The target is Protein MIX23.

Target sequence: MRLMDDRIIYALNTSIPTESFTNKVNPATECEKLYREMLKEHESRQVVIKKCITEVSQKVNALKDQRAKDEDDMTVYKNLRKEQKMLHLMQNELNVEEVLKDRSYRTFDEKCRRVYTIPKLNV

Starting binder sequence: GSSSSASSSDSILKAIIKLQKSQFEEVVKEADAGIMDYDDAIDFLDIIIRNFKYLVNLINAFGPVSKEAQEAAKELLQKMKDYREEVAKKKAQ

Computed backbone of the complex, before any changes:
């Protein structure tokens, strides 16, 4: 589930040498490839996490409605508490994904800025 | 007091340690109070432990972190694993 972030950081640390890349395959092409892959992976992970948050939020709302109709139902109460804690964990995972995205971009920039400029939007 | 030597990787790890510790302590409080059953506690602990292990490994790959932050991360991870094992033993009784 989190193997993709490890793969990106590993690739940045192993595929983009600091000094001797002039004797290798085109470093600008490797940096562009890593940027595109990094962008795709983070976007994909963010979509999945946001979808999970939406689904759990809908369950929480449905359980709140059920609890309002029957406050004595202990099964509904226990399920509501469980789903609320799951929502909290998923929201924290989204916060973590933003931290990982920001750090990955900064690491990429530190290693690739000499040979690759992140694309501006061109018409 | 002022500090002028923390790296961005170090600051990120310290923030993550604080976040994950808060999540862990909430599970401990509810499980010990009998509010959360042991099956649910184990499920949440497994999520928290996997997330934390992944984050520590990833941040260490970004660059150096202080020995203080590394030891705090190791201590928290060990505490979470020990508590998860305690709950698993209590469930099996």
């Amino acid at each position: 589930m989190r193997l993709m972030d490890d793969r990106i950081i590993y690739a940045l640390n192993t595929s983009i040498p600091t000094e001797s890349f002039t004797n290798k395959v085109n470093p600008a092409t490797e940096c562009e490839k890593l940027y595109r892959e990094m962008l795709k992976e983070h976007e994909s992970r963010q979509v999945v996490i946001k979808k999970c948050i939406t689904e759990v939020s809908q369950k929480v709302n449905a359980l709140k409605d059920q609890r309002a109709k029957d406050e004595d139902d202990m099964t509904v109460y226990k399920n509501l508490r469980k789903e609320q804690k799951m929502l909290h964990l998923m929201q924290n995972e989204l916060n973590v994904e933003e931290v990982l995205k920001d750090r990955s971009y900064r690491t990429f920039d530190e290693k690739c800025r000499r040979v690759y400029t992140i694309p501006k939007l061109n018409v | 007091g002022s500090s002028s030597s923390a790296s961005s990787s170090d600051s990120i790890l310290k923030a993550i340690i604080k976040l994950q510790k808060s999540q862990f302590e909430e599970v401990v409080k509810e499980a010990d109070a009998g509010i959360m059953d042991y099956d649910d506690a184990i499920d949440f602990l497994d999520i928290i432990i996997r997330n934390f292990k992944y984050l520590v490994n990833l941040i260490n790959a970004f660059g150096p972190v202080s020995k203080e932050a590394q030891e705090a991360a190791k201590e928290l991870l060990q505490k979470m694993k020990d508590y998860r094992e305690e709950v698993a033993k209590k469930k099996a009784q």

Every structure and binding outcome here is a computed prediction, not a measurement.

What do L19→Y and F62→D together do to the binder's affinity for the target? They lower it, by prediction, and the parent sequence stays. Binder L19 lies against target N92, and binder F62 against target I9 and R103. The variant has no reliable placement, so neither change can be singled out.

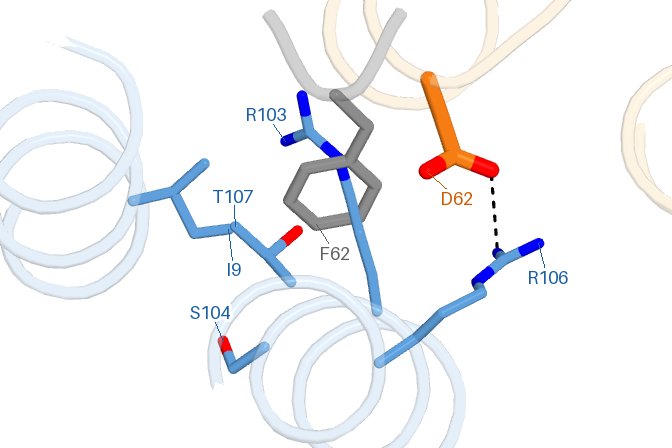
Binder F62→D near target I9, R103, S104, R106 and T107, with the old side chain gray, the new one orange and target residues blue. The close-ups each come from a single predicted structure, whose polar contacts are dashed; the discussion ignores those that don't recur across predictions.

What do F44→V and F62→W do to binding? They weaken predicted binding and are dropped. F44, on the binder's second helix, covers target K82, K85, M86 and L89. Valine may be too small for that surface, or tryptophan too bulky at 62, but the modelled arrangement is too uncertain to tell.

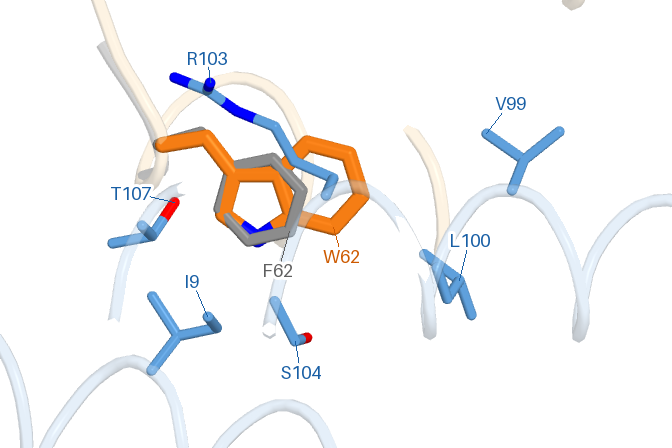
Binder F62→W, overlaid on the parent's pose, near target I9, V99, L100, R103, S104 and T107.

Suppose the budget covers only variants that improve binding. Does S9→N qualify? It does; predicted binding goes up, and this becomes the parent sequence. Serine and asparagine both hydrogen-bond to target R103 from the binder's first helix. The longer amide may reach more comfortably, though the contacts alone do not explain the gain.

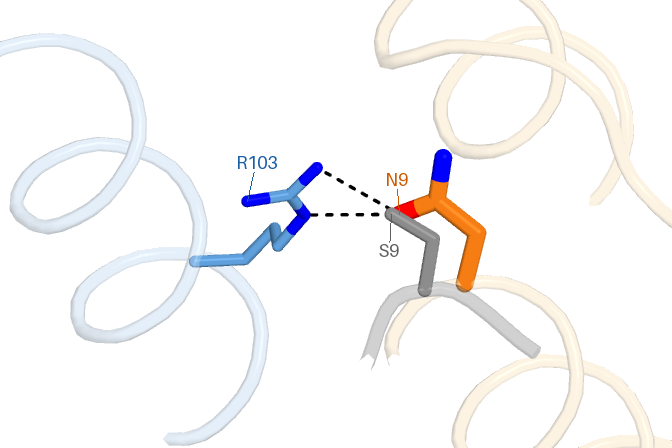
Binder S9→N beside target R103.

What does E30→D do to affinity? It raises the predicted affinity and is carried forward. Both acids form salt bridges from the first helix to target R81 and K85, but aspartate also nestles against them. That closer fit plausibly outweighs bringing binder K29 near the like charge of target R81.

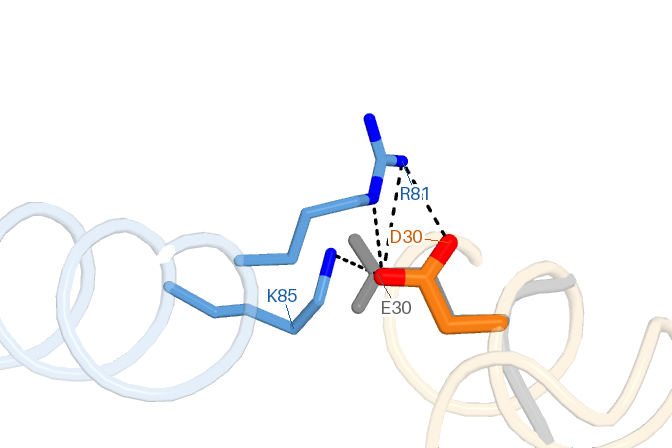
Binder E30→D with target R81 and K85, the parent overlaid on the new pose.

What do M36→D and Y54→L do to binding? They weaken it sharply in the prediction and are discarded. In the binder's loop, D36 replaces methionine's packing against target K85 with a salt bridge. On the second helix, L54 keeps tyrosine's contact with target L12 but loses I9. Binder D30 also stops packing against target K85, and binder G34 loses a backbone hydrogen bond to target K78. The new charge pair seems a poor trade, though either change could be responsible.

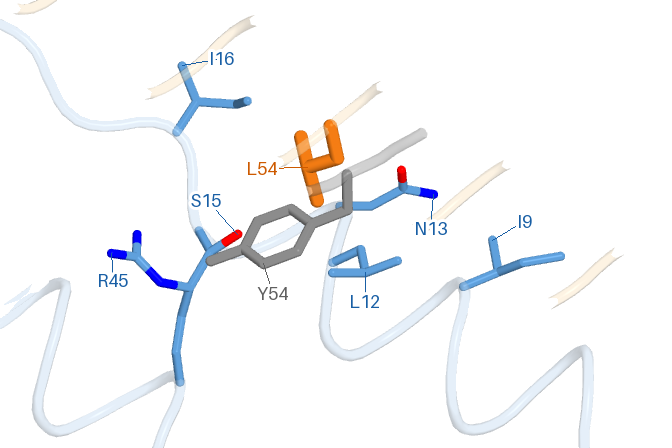
Binder Y54→L near target I9, L12, N13, S15, I16 and R45.

Would S2→K earn a place on that budget? It would not; predicted binding is flat, so the parent stands. Position 2 lies in the binder's N-terminal tail, where neither residue holds a lasting contact with the target.

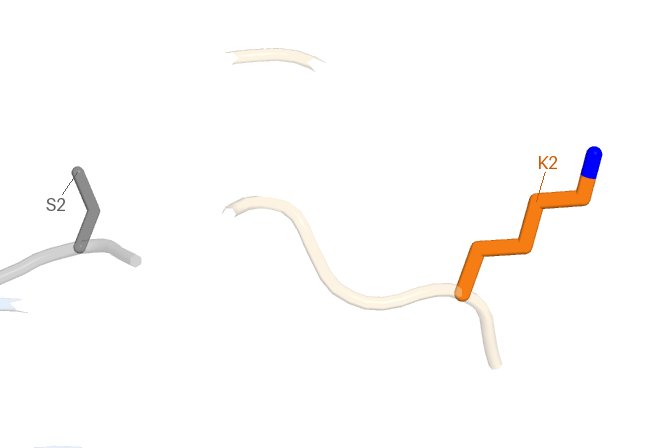
Binder S2→K, the parent overlaid on the new pose, with no target residue close enough to draw.

What do D30→K and I35→M do to affinity? They lower the computed affinity and are set aside. The binder adopts a different pose. Its position 30 leaves target R81 and K85 for S104, while loop position 35 leaves target Y77 and R81 for T107 and K111. Lysine would be repelled where aspartate was attracted, which may explain the move, although methionine could contribute.

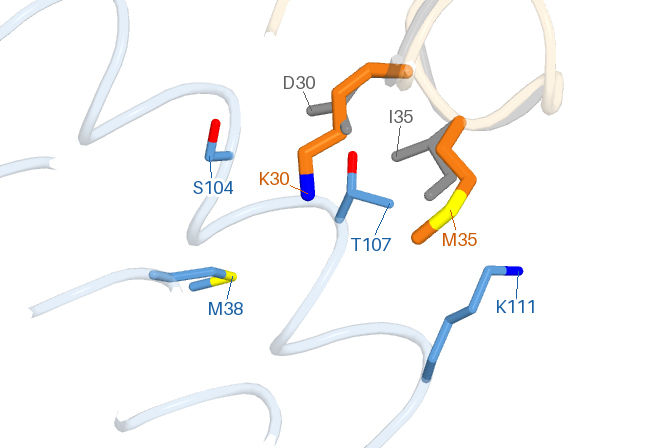
Binder I35→M and D30→K near target M38, S104, T107 and K111, the parent overlaid on the new pose.

What do L19→N and F62→M do to binding? They weaken modelled binding, and the parent is kept. Binder N19 only grazes target N92, where leucine sat firmly. At 62, phenylalanine now touches target I16, R103, S104 and T107, whereas methionine meets I9 and R103. Thinner packing at either site could account for the loss.

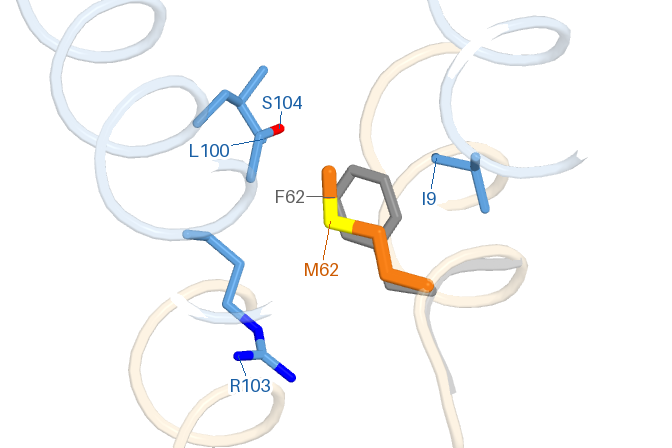
Binder F62→M near target I9, L100, R103 and S104, the parent overlaid on the new pose.

If only improvements are worth making, do L55→R and L58→Q qualify? They do; predicted binding rises, and both enter the parent sequence. On the second helix, R55 keeps leucine's contact with target V96, reaches L100 and forms salt bridges with E93 and E97. Arginine suits such a site, with a stem for nonpolar neighbors and a charged tip for acids. Binder Q58 keeps target L100 but gives up I16, binder N51 loses its hydrogen bond to target E93, and R55 approaches the positive target R45. The salt bridges may outweigh these costs, but neither change is tested alone.

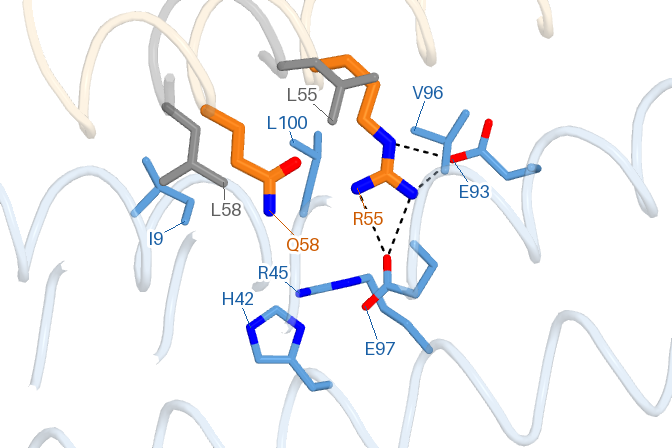
Binder L55→R and L58→Q near target I9, H42, R45, E93, V96, E97 and L100.

What does F44→K do to affinity? It lowers the predicted affinity greatly and is rejected. Phenylalanine rests on target M86 and L89 and against K82 and K85. The variant has no dependable pose, but lysine would remove a broad nonpolar ring and put positive charge beside the target's lysines. Together with the earlier valine variant, this suggests that the site needs a large hydrophobic side chain.

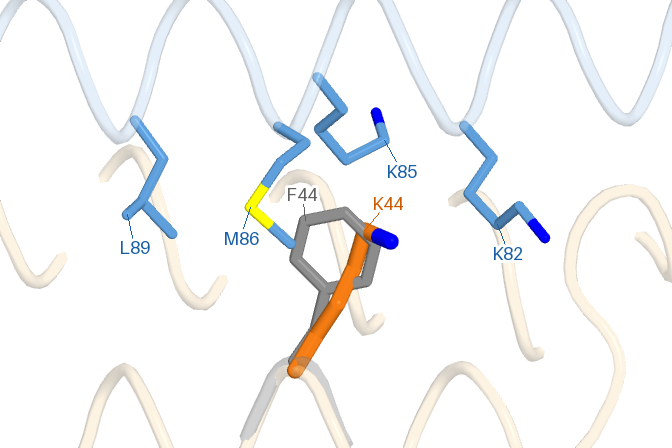
Binder F44→K, overlaid on the parent's pose, near target K82, K85, M86 and L89.

What do S5→A and R50→V do to binding? Nothing notable; predicted binding holds steady, and neither is kept. These helical positions have no consistent target contact before or after. Binder F44 slips from target K82 and binder I47 from target L89, apparently at little cost.

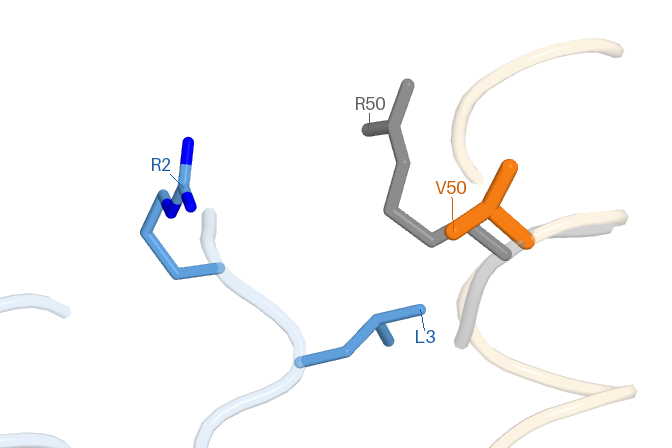
Binder R50→V near target R2 and L3.

Does Q20→Y qualify as an improvement worth paying for? It does not; computed binding is level, and the parent remains. Glutamine has no regular partner here on the first helix, while tyrosine hydrogen-bonds to target E93, as binder N51 does once more. Such bonds may barely repay the cost of displacing water.

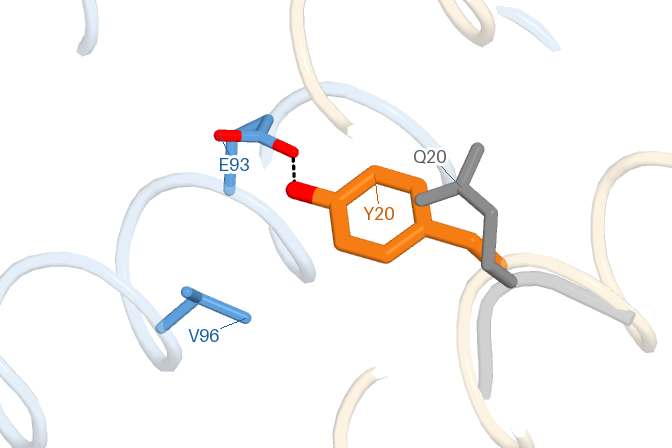
Binder Q20→Y near target E93 and V96, the parent overlaid on the new pose.

What do N51→L and F62→L do to affinity? They raise it in the prediction, giving a new parent sequence. Binder N51 only brushes target L89 and E93, whereas leucine settles against these as well as I9 and L12. Binder L62 retains target R103 and S104 and adds F21. Elsewhere, binder S8 meets target R103 and binder D37 forms a salt bridge with target K78, while binder F44 and I47 lose target K82 and L89, respectively. Better nonpolar packing is a plausible cause, but the credit cannot be divided.

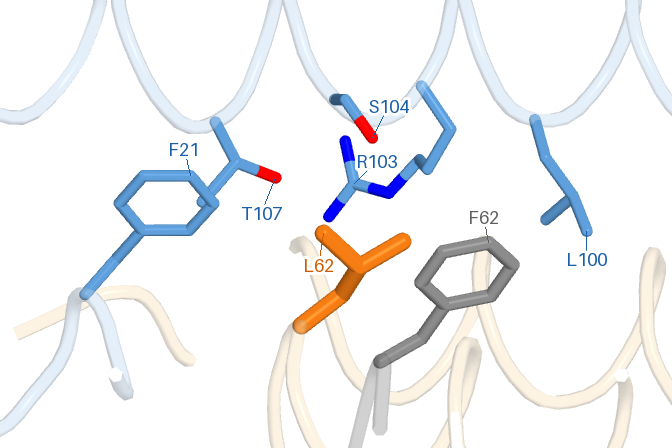
Binder F62→L near target F21, L100, R103, S104 and T107.

What do G1→M and L51→K do to binding? Nothing meaningful is predicted, so the parent stays. The binder's first residue remains free of the target. Binder K51 gives up target I9, L12 and L89 but forms a salt bridge with E93, while binder I47 and R50 lose target D5 and I9, respectively. The charge pair may offset the lost packing, suggesting that position 51 need not be hydrophobic.

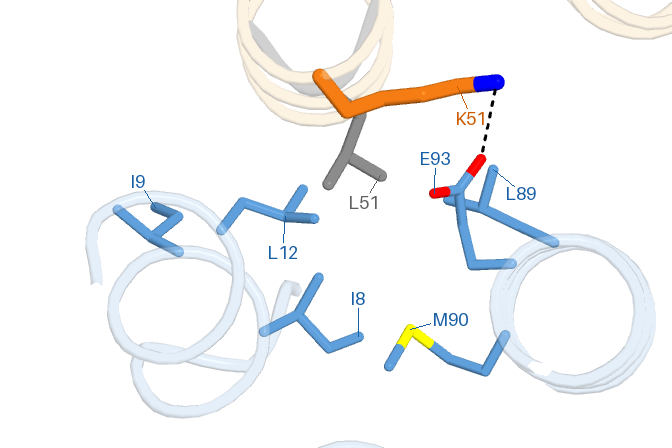
Binder L51→K near target I8, I9, L12, L89, M90 and E93.

On the same budget, does L62→W qualify? It does not; predicted binding goes down, and leucine is retained. Tryptophan keeps target R103 and touches L100 but loses F21 and S104. Binder S8 also parts from target R103, and binder I59 from target L100. The larger ring probably fits poorly and nudges its neighbors away.

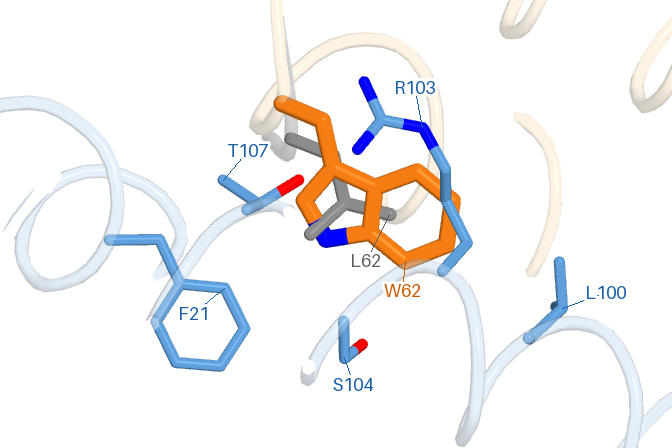
Binder L62→W near target F21, L100, R103, S104 and T107.

What do L51→M and L62→T do to affinity? They lower the modelled affinity and are not adopted. Binder M51 exchanges target I9 for M90 and keeps its other partners. Binder T62 holds only target R103, losing F21 and S104, while binder S8 and Y54 lose target R103 and I16, respectively. Threonine may be too short and polar, though its effect is not isolated.

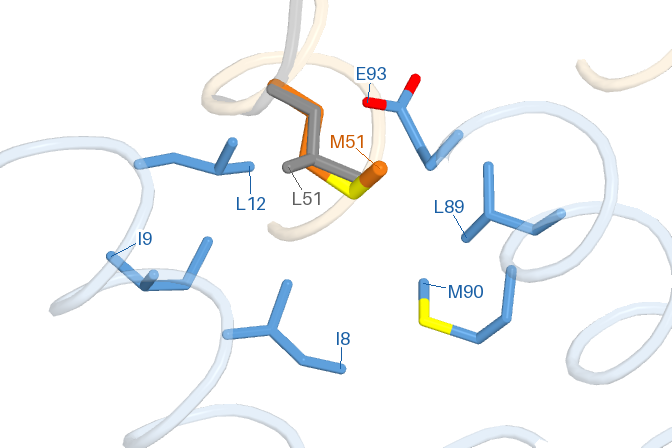
Binder L51→M near target I8, I9, L12, L89, M90 and E93.

The best design overall carries S9→N, E30→D, N51→L, L55→R, L58→Q and F62→L. It is predicted to bind far better than the starting binder, with a confidently modelled interface.

Final binder sequence: GSSSSASSNDSILKAIIKLQKSQFEEVVKDADAGIMDYDDAIDFLDIIIRLFKYRVNQINALGPVSKEAQEAAKELLQKMKDYREEVAKKKAQ

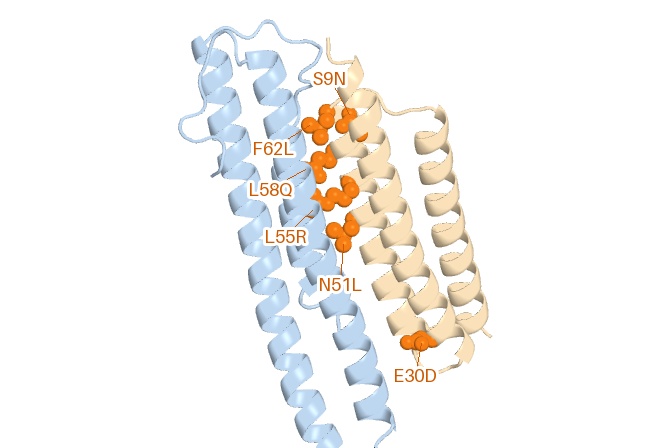
The final complex, with the target pale blue, the binder pale orange and side chains that differ from the start as orange spheres.

The predictions favor a binder that covers the target's nonpolar patches and complements the charges around them. They support phenylalanine at binder position 44, over target M86 and L89, and leucine at 62, against target F21, R103 and S104. Binder L19 against target N92, M36 against target K85 and Y54 against target L12 and I16 look worth keeping, though each is changed only in a pair. Position 51 accepts either leucine for packing or lysine for target E93.

Among polar side chains, the predictions favor binder N9 for target R103, D30 for target R81 and K85, and R55, introduced with Q58, for target E93 and E97. They argue against lysine at 44, and probably at 30, where it faces positive target residues, and against tryptophan, and perhaps threonine, at 62. Little gain is expected from changing the binder's free N-terminal residues or merely adding hydrogen bonds to target E93.